A binder at this site has to satisfy two kinds of chemistry at once. Tryptophans and aliphatic side chains offer a greasy surface to bury, while neighbouring aspartates are costly to strip of water unless they receive polar partners. The target is an antitoxin Xre/MbcA/ParS-like toxin-binding domain-containing protein from Burkholderiales, and the binder is a nanobody. All structures and binding effects described here come from computation, with none measured.

Target sequence: MLPERHLSQLTDPSAPHSPSAKARTVFTRRANAVVPLHWLSTAAAFSGTGGLVSGDDLADLIRHRCEVAGWLPDSEPVSLVARWIVTRAVVSLDSPWGPMFPLFQFDLPTASVIDAMTPLLNELRPVFDDVELALWFVTPNDWLGGARPVSAMHHSLPAVLQAARADRFVAGGQ

Starting nanobody: QVQLQESGGGLVQAGGSLRLSCAASGNTERLFLMGWYRQAPGKEREFVAAISGRGKPYYADSVKGRFTISRDNAKNTVYLQMNSLKPEDTAVYYCASLNGGYWGQGTQVTVSS

Predicted starting complex, target first:
Amino acid sequence: MLPERHLSQLTDPSAPHSPSAKARTVFTRRANAVVPLHWLSTAAAFSGTGGLVSGDDLADLIRHRCEVAGWLPDSEPVSLVARWIVTRAVVSLDSPWGPMFPLFQFDLPTASVIDAMTPLLNELRPVFDDVELALWFVTPNDWLGGARPVSAMHHSLPAVLQAARADRFVAGGQ
Amino acid sequence: QVQLQESGGGLVQAGGSLRLSCAASGNTERLFLMGWYRQAPGKEREFVAAISGRGKPYYADSVKGRFTISRDNAKNTVYLQMNSLKPEDTAVYYCASLNGGYWGQGTQVTVSS
Repeated sequence: MLPERHLSQLTDPSAPHSPSAKARTVFTRRANAVVPLHWLSTAAAFSGTGGLVSGDDLADLIRHRCEVAGWLPDSEPVSLVARWIVTRAVVSLDSPWGPMFPLFQFDLPTASVIDAMTPLLNELRPVFDDVELALWFVTPNDWLGGARPVSAMHHSLPAVLQAARADRFVAGGQ
Repeated sequence: QVQLQESGGGLVQAGGSLRLSCAASGNTERLFLMGWYRQAPGKEREFVAAISGRGKPYYADSVKGRFTISRDNAKNTVYLQMNSLKPEDTAVYYCASLNGGYWGQGTQVTVSS
């Protein structure tokens, strides 16, 4: 059985206002829109893990951090970002300003996606849309004793994978 | 953390102009997409304008052609030039980091008829 409410996104900044995404965790049924006001509530969920960034700004940030680390990537950072999008190696959130990426997914000085992302995304994508998937990482998780997956995945990836499998089972009815 | 401070609000007659400023301080390396929202009394907060780190602007339909958003990255400051002001533009204007999810404290703009 799926959770009773799924977050959906509407990234048109001209859309009518609606309640914030955080308010929806306590509400019942909701139409699938994320208007510009809800965007700030959604973005705020990631502020403690580095925030969100556009694809162009991500590429610029990678270039800067690799330069500070004393090396140049073999591929242009814009090309790396495009490859990650096409291969679905990362999660992104649609916005009126283009796709936005949670920064916690990246090791910027090495121009790479954190290794934990592949197995976790493979586990959860069958049952979560992009907004639910991104929020899952930054939401306290009961299977992890209240820790956030993004924090626990650096210390105990097996425990985080078990939490992901449990949440997939609950959401998918497996 | 980033702190956002708005200034430049005030009272202006209809048809007039104001320029709002938003100064950002703290860890400004992560301030790419910045913008303005406004809230009129008894209404919900609404989007006004945004500007990307590379300077691409976005506007709500109600302000297109009258308002211009700009930024000065050397000063970590975002500006909203508001021309041809109408009484309907009366609101508290909030600076926001759209990629970081932060708001400023707001500055009052009042347009008298």

Numbering runs sequentially along each chain, without an antibody numbering scheme. Initially, binder L33, F47, A50, Y58 and L98 gather around W97 on a target strand. L98 also lies against helical target W39 and hydrogen-bonds to it through the backbone. Binder N99 hydrogen-bonds to the main chain of target loop residue L52, and binder R54 pairs with target D56 and D60. Each variant is built from, and compared with, the best design so far, called the incumbent.

## Variant 1: R30G/G53R/Y58K

R30G/G53R/Y58K is a much poorer predicted binder than the starting design, and no reliable complex emerges. In the incumbent, CDR1 residue R30 has no persistent partner, while in CDR2, G53 grazes target D57 and Y58 rests against target W97. Losing that aromatic contact or crowding the glycine's position could each be responsible.

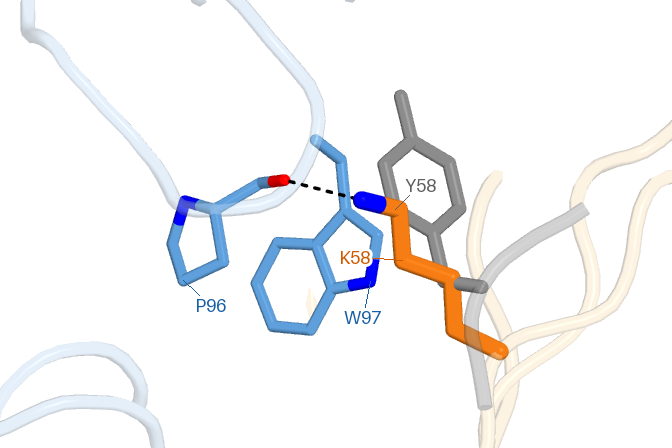
Y58K beside target P96 and W97, with the old side chain gray, the new one orange and target residues blue. These views use one predicted model apiece and draw its polar contacts as dashes; the text follows the consensus of the predictions, so the two can differ.

## Variant 2: R54K/G100T

R54K/G100T is expected to enhance affinity. In CDR2, lysine keeps the salt bridge to target D60 but gives up arginine's contacts with target D56. In CDR3, threonine only skims target A43, A44 and S47, as glycine did. The nanobody also settles into a different position, and the local contacts do not explain the gain. Both substitutions are carried forward.

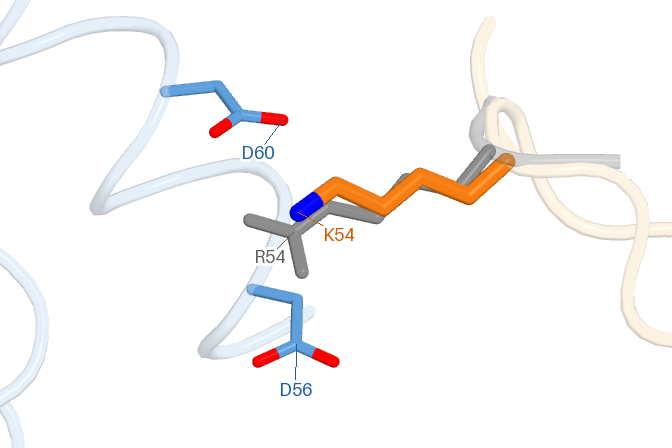
R54K with target D56 and D60.

## Variant 3: R30K/A50V/G101Q

R30K/A50V/G101Q is predicted to diminish binding sharply, leaving the complex without a dependable model. Binder R30 had only brushed target G50. The other two substitutions enlarge small residues: A50 in CDR2 lies against target W97, and G101 in CDR3 sits near target L40, A43 and A44. Crowding at either is plausible, and the incumbent stays.

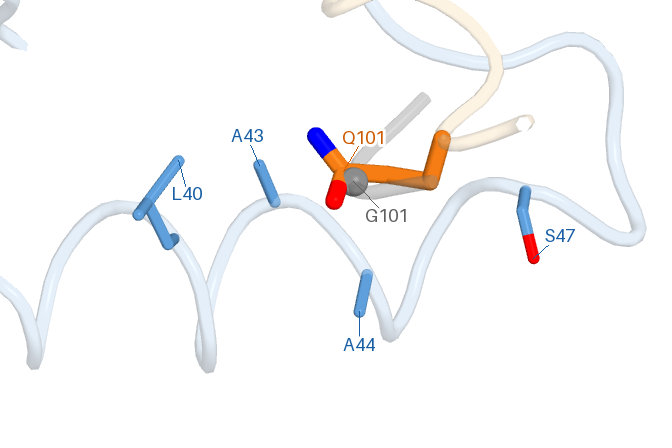
G101Q with target L40, A43, A44 and S47.

## Variant 4: Y58N/T100G

Y58N/T100G yields a far poorer predicted binder with no well-defined placement. Position 100 merely returns to the glycine of the starting design, so suspicion falls on Y58N, although it is not tested alone. A short, polar amide is probably a weak replacement for a ring lying against target W97.

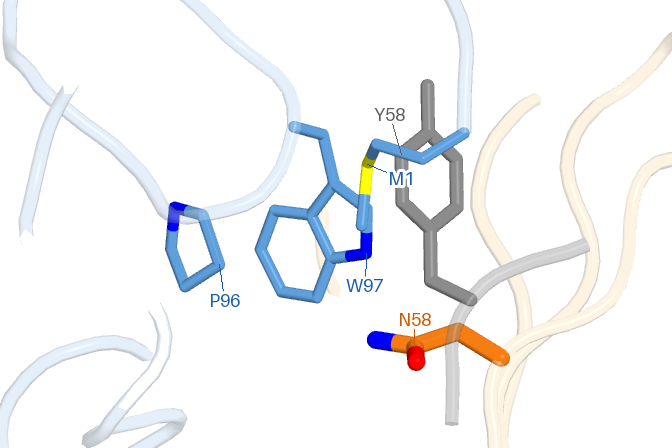
Y58N near target P96 and W97.

## Variant 5: N99S

N99S, in CDR3, is predicted to boost binding. Serine preserves asparagine's hydrogen bonding to the backbone of target L52, including the link between the two main chains. Unchanged contacts cannot account for the improvement, though a smaller side chain may serve the same partner with less loss of freedom. This variant becomes the incumbent.

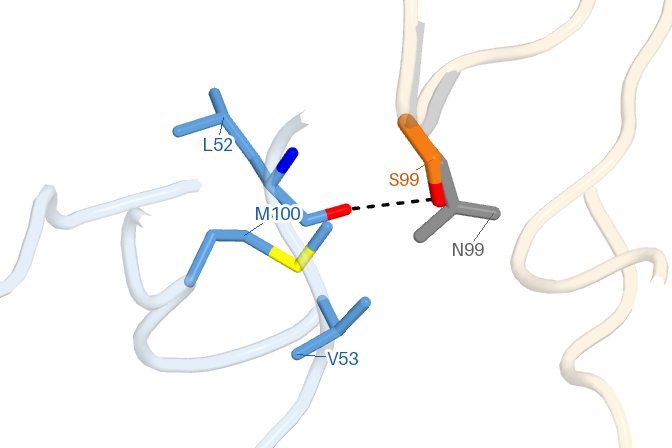
N99S with target L52, V53 and M100.

## Variant 6: A50G

A50G leaves predicted affinity essentially unchanged. Removing the methyl group ends this position's contact with target W97, while binder K54 comes to lie against target D60. The methyl appears dispensable, perhaps because other residues still cover the tryptophan. The incumbent keeps its alanine.

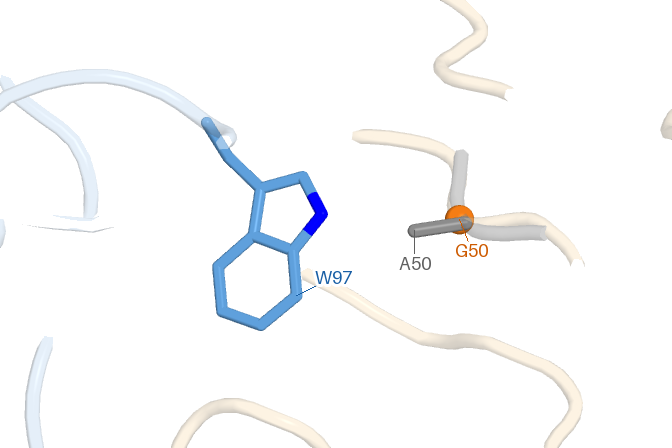
A50G beside target W97.

## Variant 7: F32Y/L98G/G101M

F32Y/L98G/G101M is expected to reduce affinity greatly, and its binding mode cannot be trusted. In the incumbent, CDR1 residue F32 covers target V53, D57 and L61, and CDR3 residue L98 contacts target W39, L40 and W97. Deleting that leucine side chain would leave a hydrophobic gap, but the added hydroxyl at 32 and bulk at 101 may also contribute.

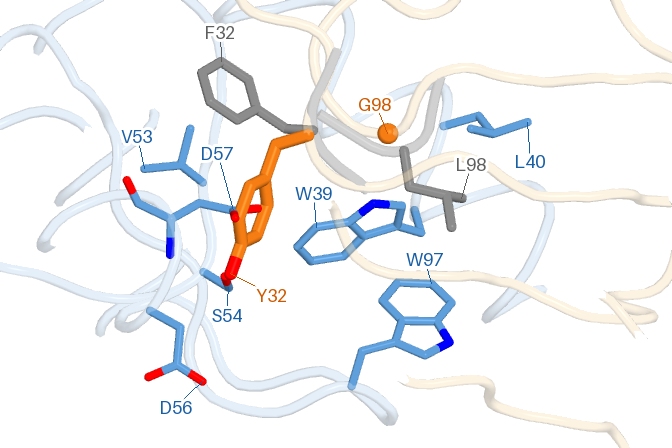
F32Y and L98G, with the variant superimposed on the incumbent's pose, near target W39, L40, V53, D57 and W97.

## Variant 8: F32L

With F32L, predicted binding is about the same. Leucine still meets target V53 and D57 but no longer reaches L61. Elsewhere, binder K54 draws against target D60, and binder Y102 leaves target S47. An aliphatic side chain seems to do most of the ring's work here, but without a gain, F32 remains.

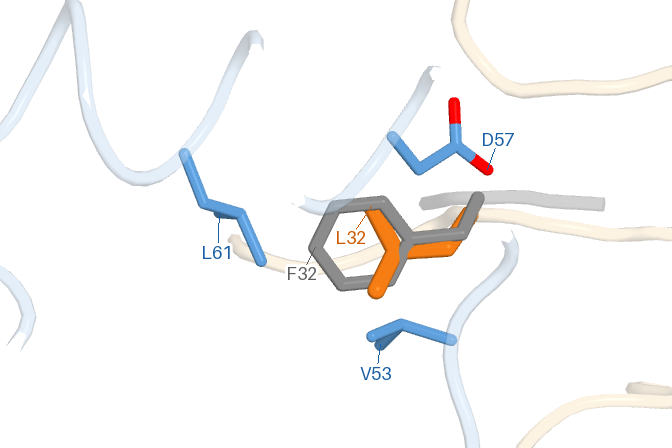
F32L with target V53, D57 and L61.

## Variant 9: F32Y/L98R/Y102D

F32Y/L98R/Y102D is a much poorer predicted binder, for which no convincing arrangement is found. Arginine puts a charge where binder L98 was nestled among target W39, L40 and W97, a likely penalty. The variant also adds a hydroxyl to F32 and replaces the CDR3 ring that lay against target S47, so the blame cannot be divided.

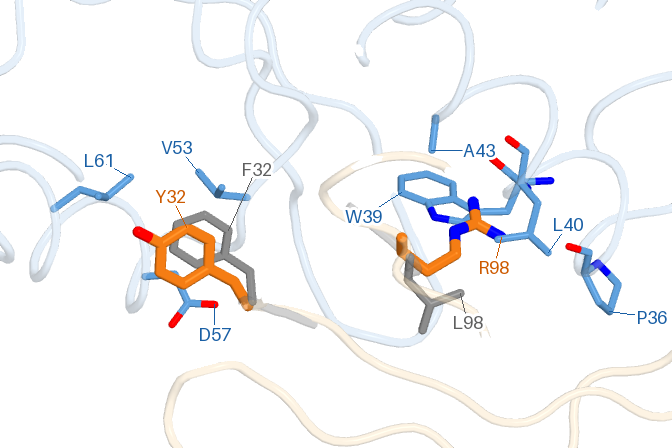
L98R and F32Y, with the variant overlaid on the incumbent's pose, near target W39, L40, V53, D57 and L61.

## Variant 10: L33D

L33D, in CDR1, has little effect on predicted affinity. Leucine touched target W97 and M100; aspartate retains only M100 and brings a like charge close to target D57. Binder Y58 gains contact with target P96, while binder Y102 loses target S47. The contacts do not readily explain why this unpromising chemistry is tolerated. The substitution is not adopted.

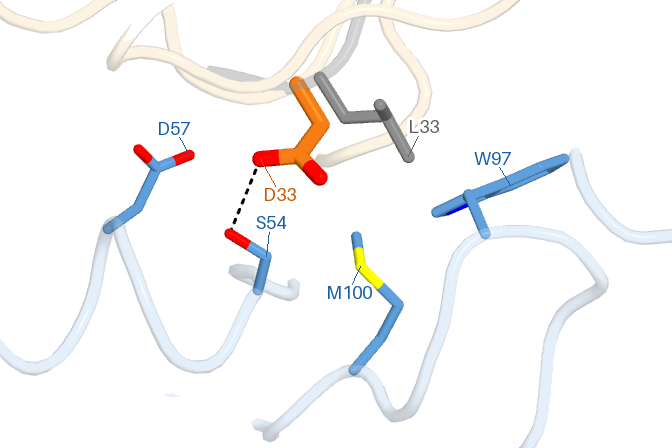
L33D with target S54, D57, W97 and M100.

## Variant 11: L98D/S99A/Y102A

L98D/S99A/Y102A is predicted to diminish binding severely. Aspartate keeps the backbone hydrogen bond to target W39 and contact with L40 and W97, but no longer lies against W39. Alanine at 99 retains only the main-chain link to target L52, and alanine at 102 loses target S47.

Binder framework residues Y37 and R45 pick up target L37, while binder L33 and F47 release target M100 and W97, respectively. A carboxylate in nonpolar surroundings and the missing serine hydroxyl are both plausible costs.

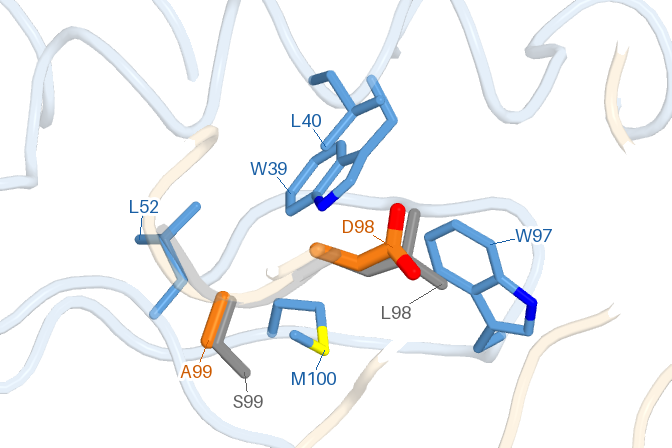
L98D and S99A with target W39, L40, L52, W97 and M100.

## Variant 12: L33W/K54H/L98V

L33W/K54H/L98V is expected to reduce affinity substantially. The new tryptophan keeps leucine's contacts and adds hydrogen bonds to target S54 and D57. However, histidine offers target D60 a hydrogen bond in place of a salt bridge, and the shorter valine stops lying against target W39, though its backbone bond survives. The added contacts apparently fail to repay these losses, or bring strain of their own.

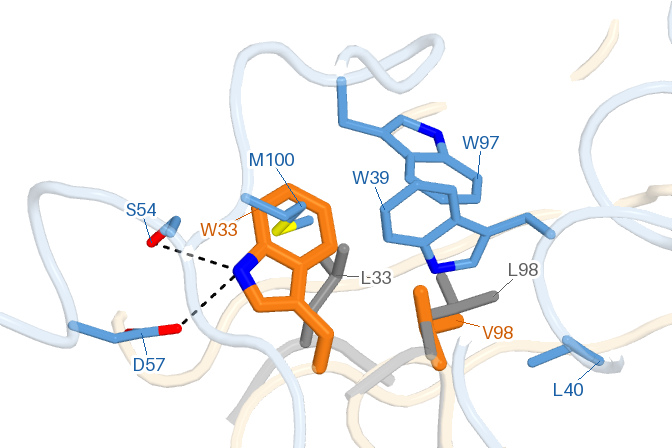
L98V and L33W with target W39, L40, S54, D57, W97 and M100.

## Variant 13: L33I/G53S/Y102L

L33I/G53S/Y102L is a better predicted binder. Serine at 53 donates a hydrogen bond to target D57, which glycine had only grazed. Isoleucine at 33 holds target W97 but lets go of M100, and leucine at 102 gives up target S47. Satisfying the carboxylate is an attractive explanation, although no variant isolates it. All three substitutions enter the incumbent.

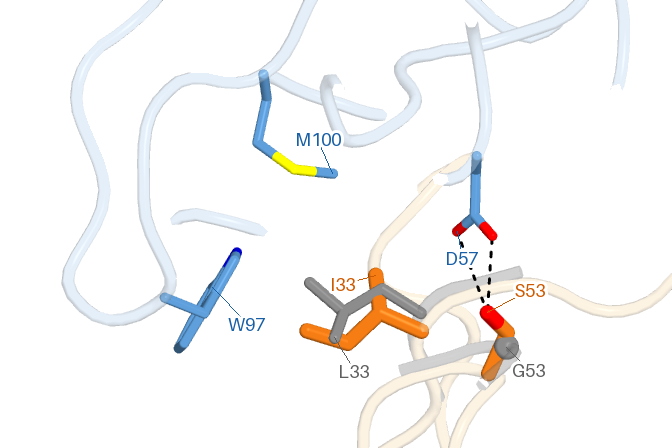
L33I and G53S with target D57, W97 and M100.

## Variant 14: L98F/G101A

L98F/G101A is predicted to diminish binding greatly. Phenylalanine keeps the backbone bond to target W39 and touches L40 and W97, yet loses leucine's snug contact with W39. Alanine presses against target L40, A43 and A44, which glycine only approached. The nanobody moves, separating binder A96 from target L40 and binder T100 from target S47. Extra bulk at either position may be prying CDR3 out of place.

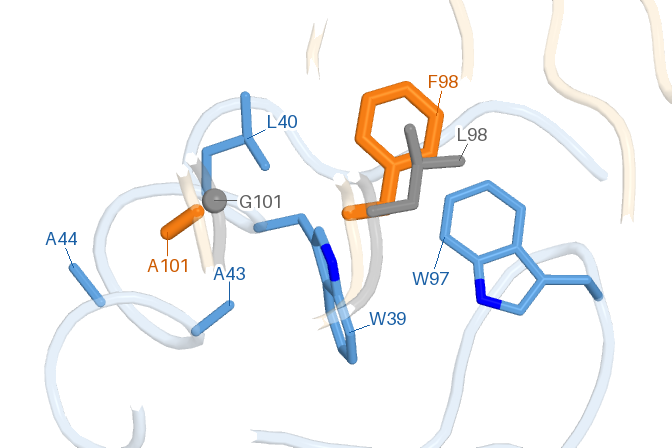
L98F and G101A with target W39, L40, A43, A44 and W97.

## Variant 15: R30K/Y58F

R30K/Y58F is a comparable predicted binder. In the current incumbent, R30 forms salt bridges with target D57 and D60, whereas lysine finds no lasting partner. Phenylalanine at 58 rests on target W97 just as tyrosine does. Unless the two effects cancel, neither those salt bridges nor the tyrosine hydroxyl contributes much. The incumbent is retained.

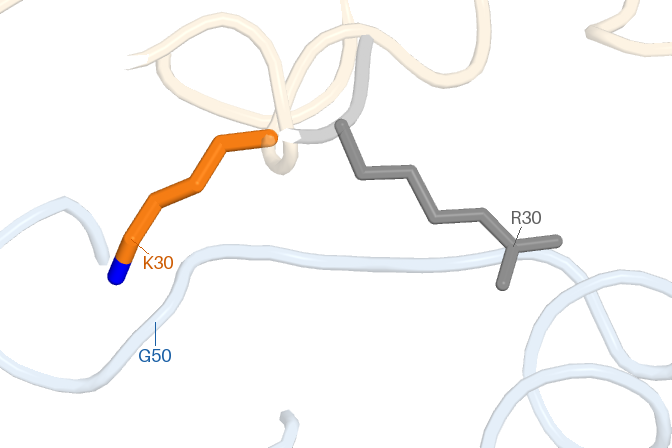
R30K near target G50, with the earlier binder superimposed on the variant's pose.

## Variant 16: S97N

S97N, in CDR3, is expected to leave affinity much as it was. Both side chains only skim target L40, and the loss of contact between binder T100 and target S47 has no evident net cost. This position seems marginal to the interface, and serine stays.

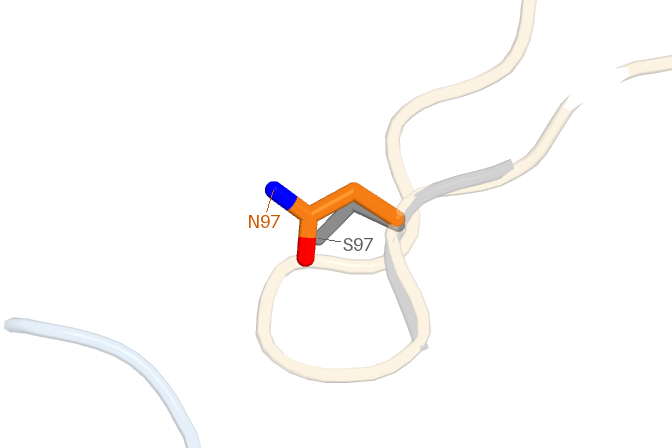
S97N, with the earlier binder overlaid on the variant's pose and no target residue near enough to draw.

## Variant 17: S53D

S53D alone makes a far poorer predicted binder. The hydrogen bond to target D57 gives way to two carboxylates in close proximity. Binder K54 gains a salt bridge to D57, and binder R30 and I33 reach target L103 and M100, respectively. However, binder S99 loses a hydrogen bond to target L52, and binder T100 leaves target S47. Repulsion at position 53 probably unsettles the interface as far away as CDR3.

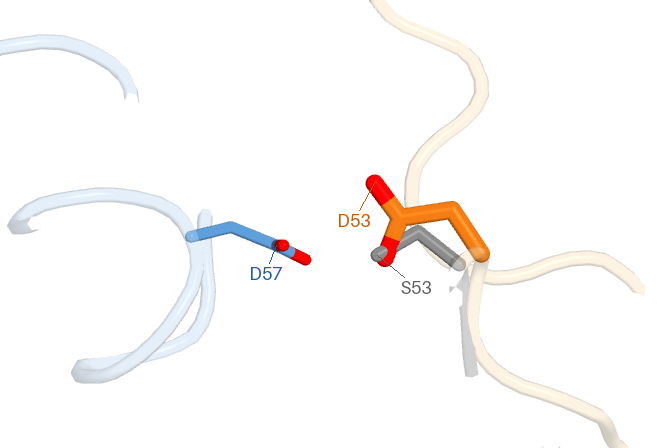
S53D beside target D57, with the earlier binder superimposed on the variant's pose.

## Variant 18: A50K/L98I/G101N

A50K/L98I/G101N is expected to reduce affinity steeply, and no credible complex results. Lysine introduces a long, charged side chain where alanine met target W97. Isoleucine changes the branching of the residue that contacted target W39, and asparagine enlarges the glycine facing target L40, A43 and A44. Any of these could spoil the fit.

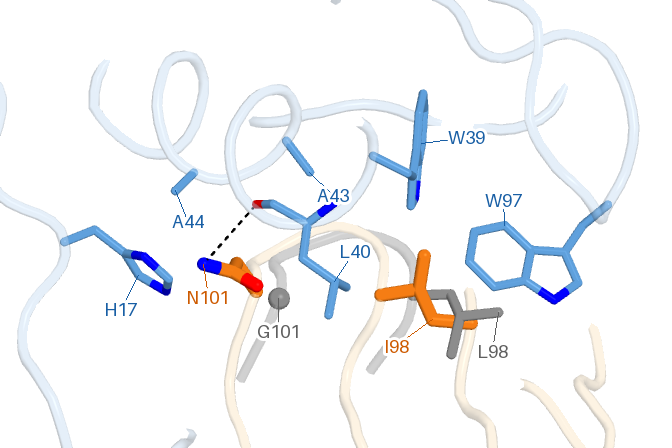
L98I and G101N with target W39, L40, A43, A44 and W97.

## What the site asks of a binder

The best design overall is variant 13, which differs from the start by L33I/G53S/R54K/N99S/G100T/Y102L. It is a far better predicted binder, and its interface is modelled with confidence.

Final nanobody: QVQLQESGGGLVQAGGSLRLSCAASGNTERLFIMGWYRQAPGKEREFVAAISSKGKPYYADSVKGRFTISRDNAKNTVYLQMNSLKPEDTAVYYCASLSTGLWGQGTQVTVSS

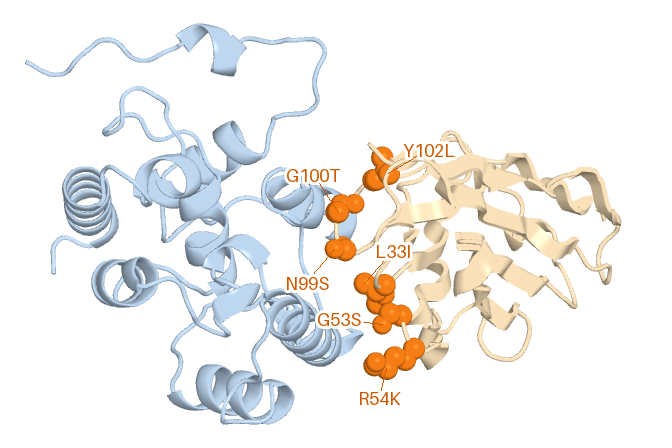
The whole final complex, with the target pale blue, the binder pale orange and side chains that differ from the start as orange spheres.

On the nonpolar surface, the predictions favor leucine at binder position 98, touching target W39, L40 and W97. Every variant that replaces it fares much worse, and each with an interpretable structure loses the close fit against W39, although all carry other substitutions. The same caveat applies to keeping G101, avoiding bulk at 50 and retaining an aromatic ring at 58. Binder I33 and F47 help cover target W97, while Y37, A96 and W103 cover target L40. At 32, phenylalanine and leucine both suit target V53.

On the polar surface, the predictions favor serine at binder position 99 for the backbone of target L52, a small hydrogen-bond donor at 53 for target D57, and lysine at 54 for target D60. Binder positions 30, 33 and 97 appear more forgiving. The clearest thing to avoid is a negative charge at 53, followed by changes to the shape of L98 or added bulk where CDR3 approaches the target helix.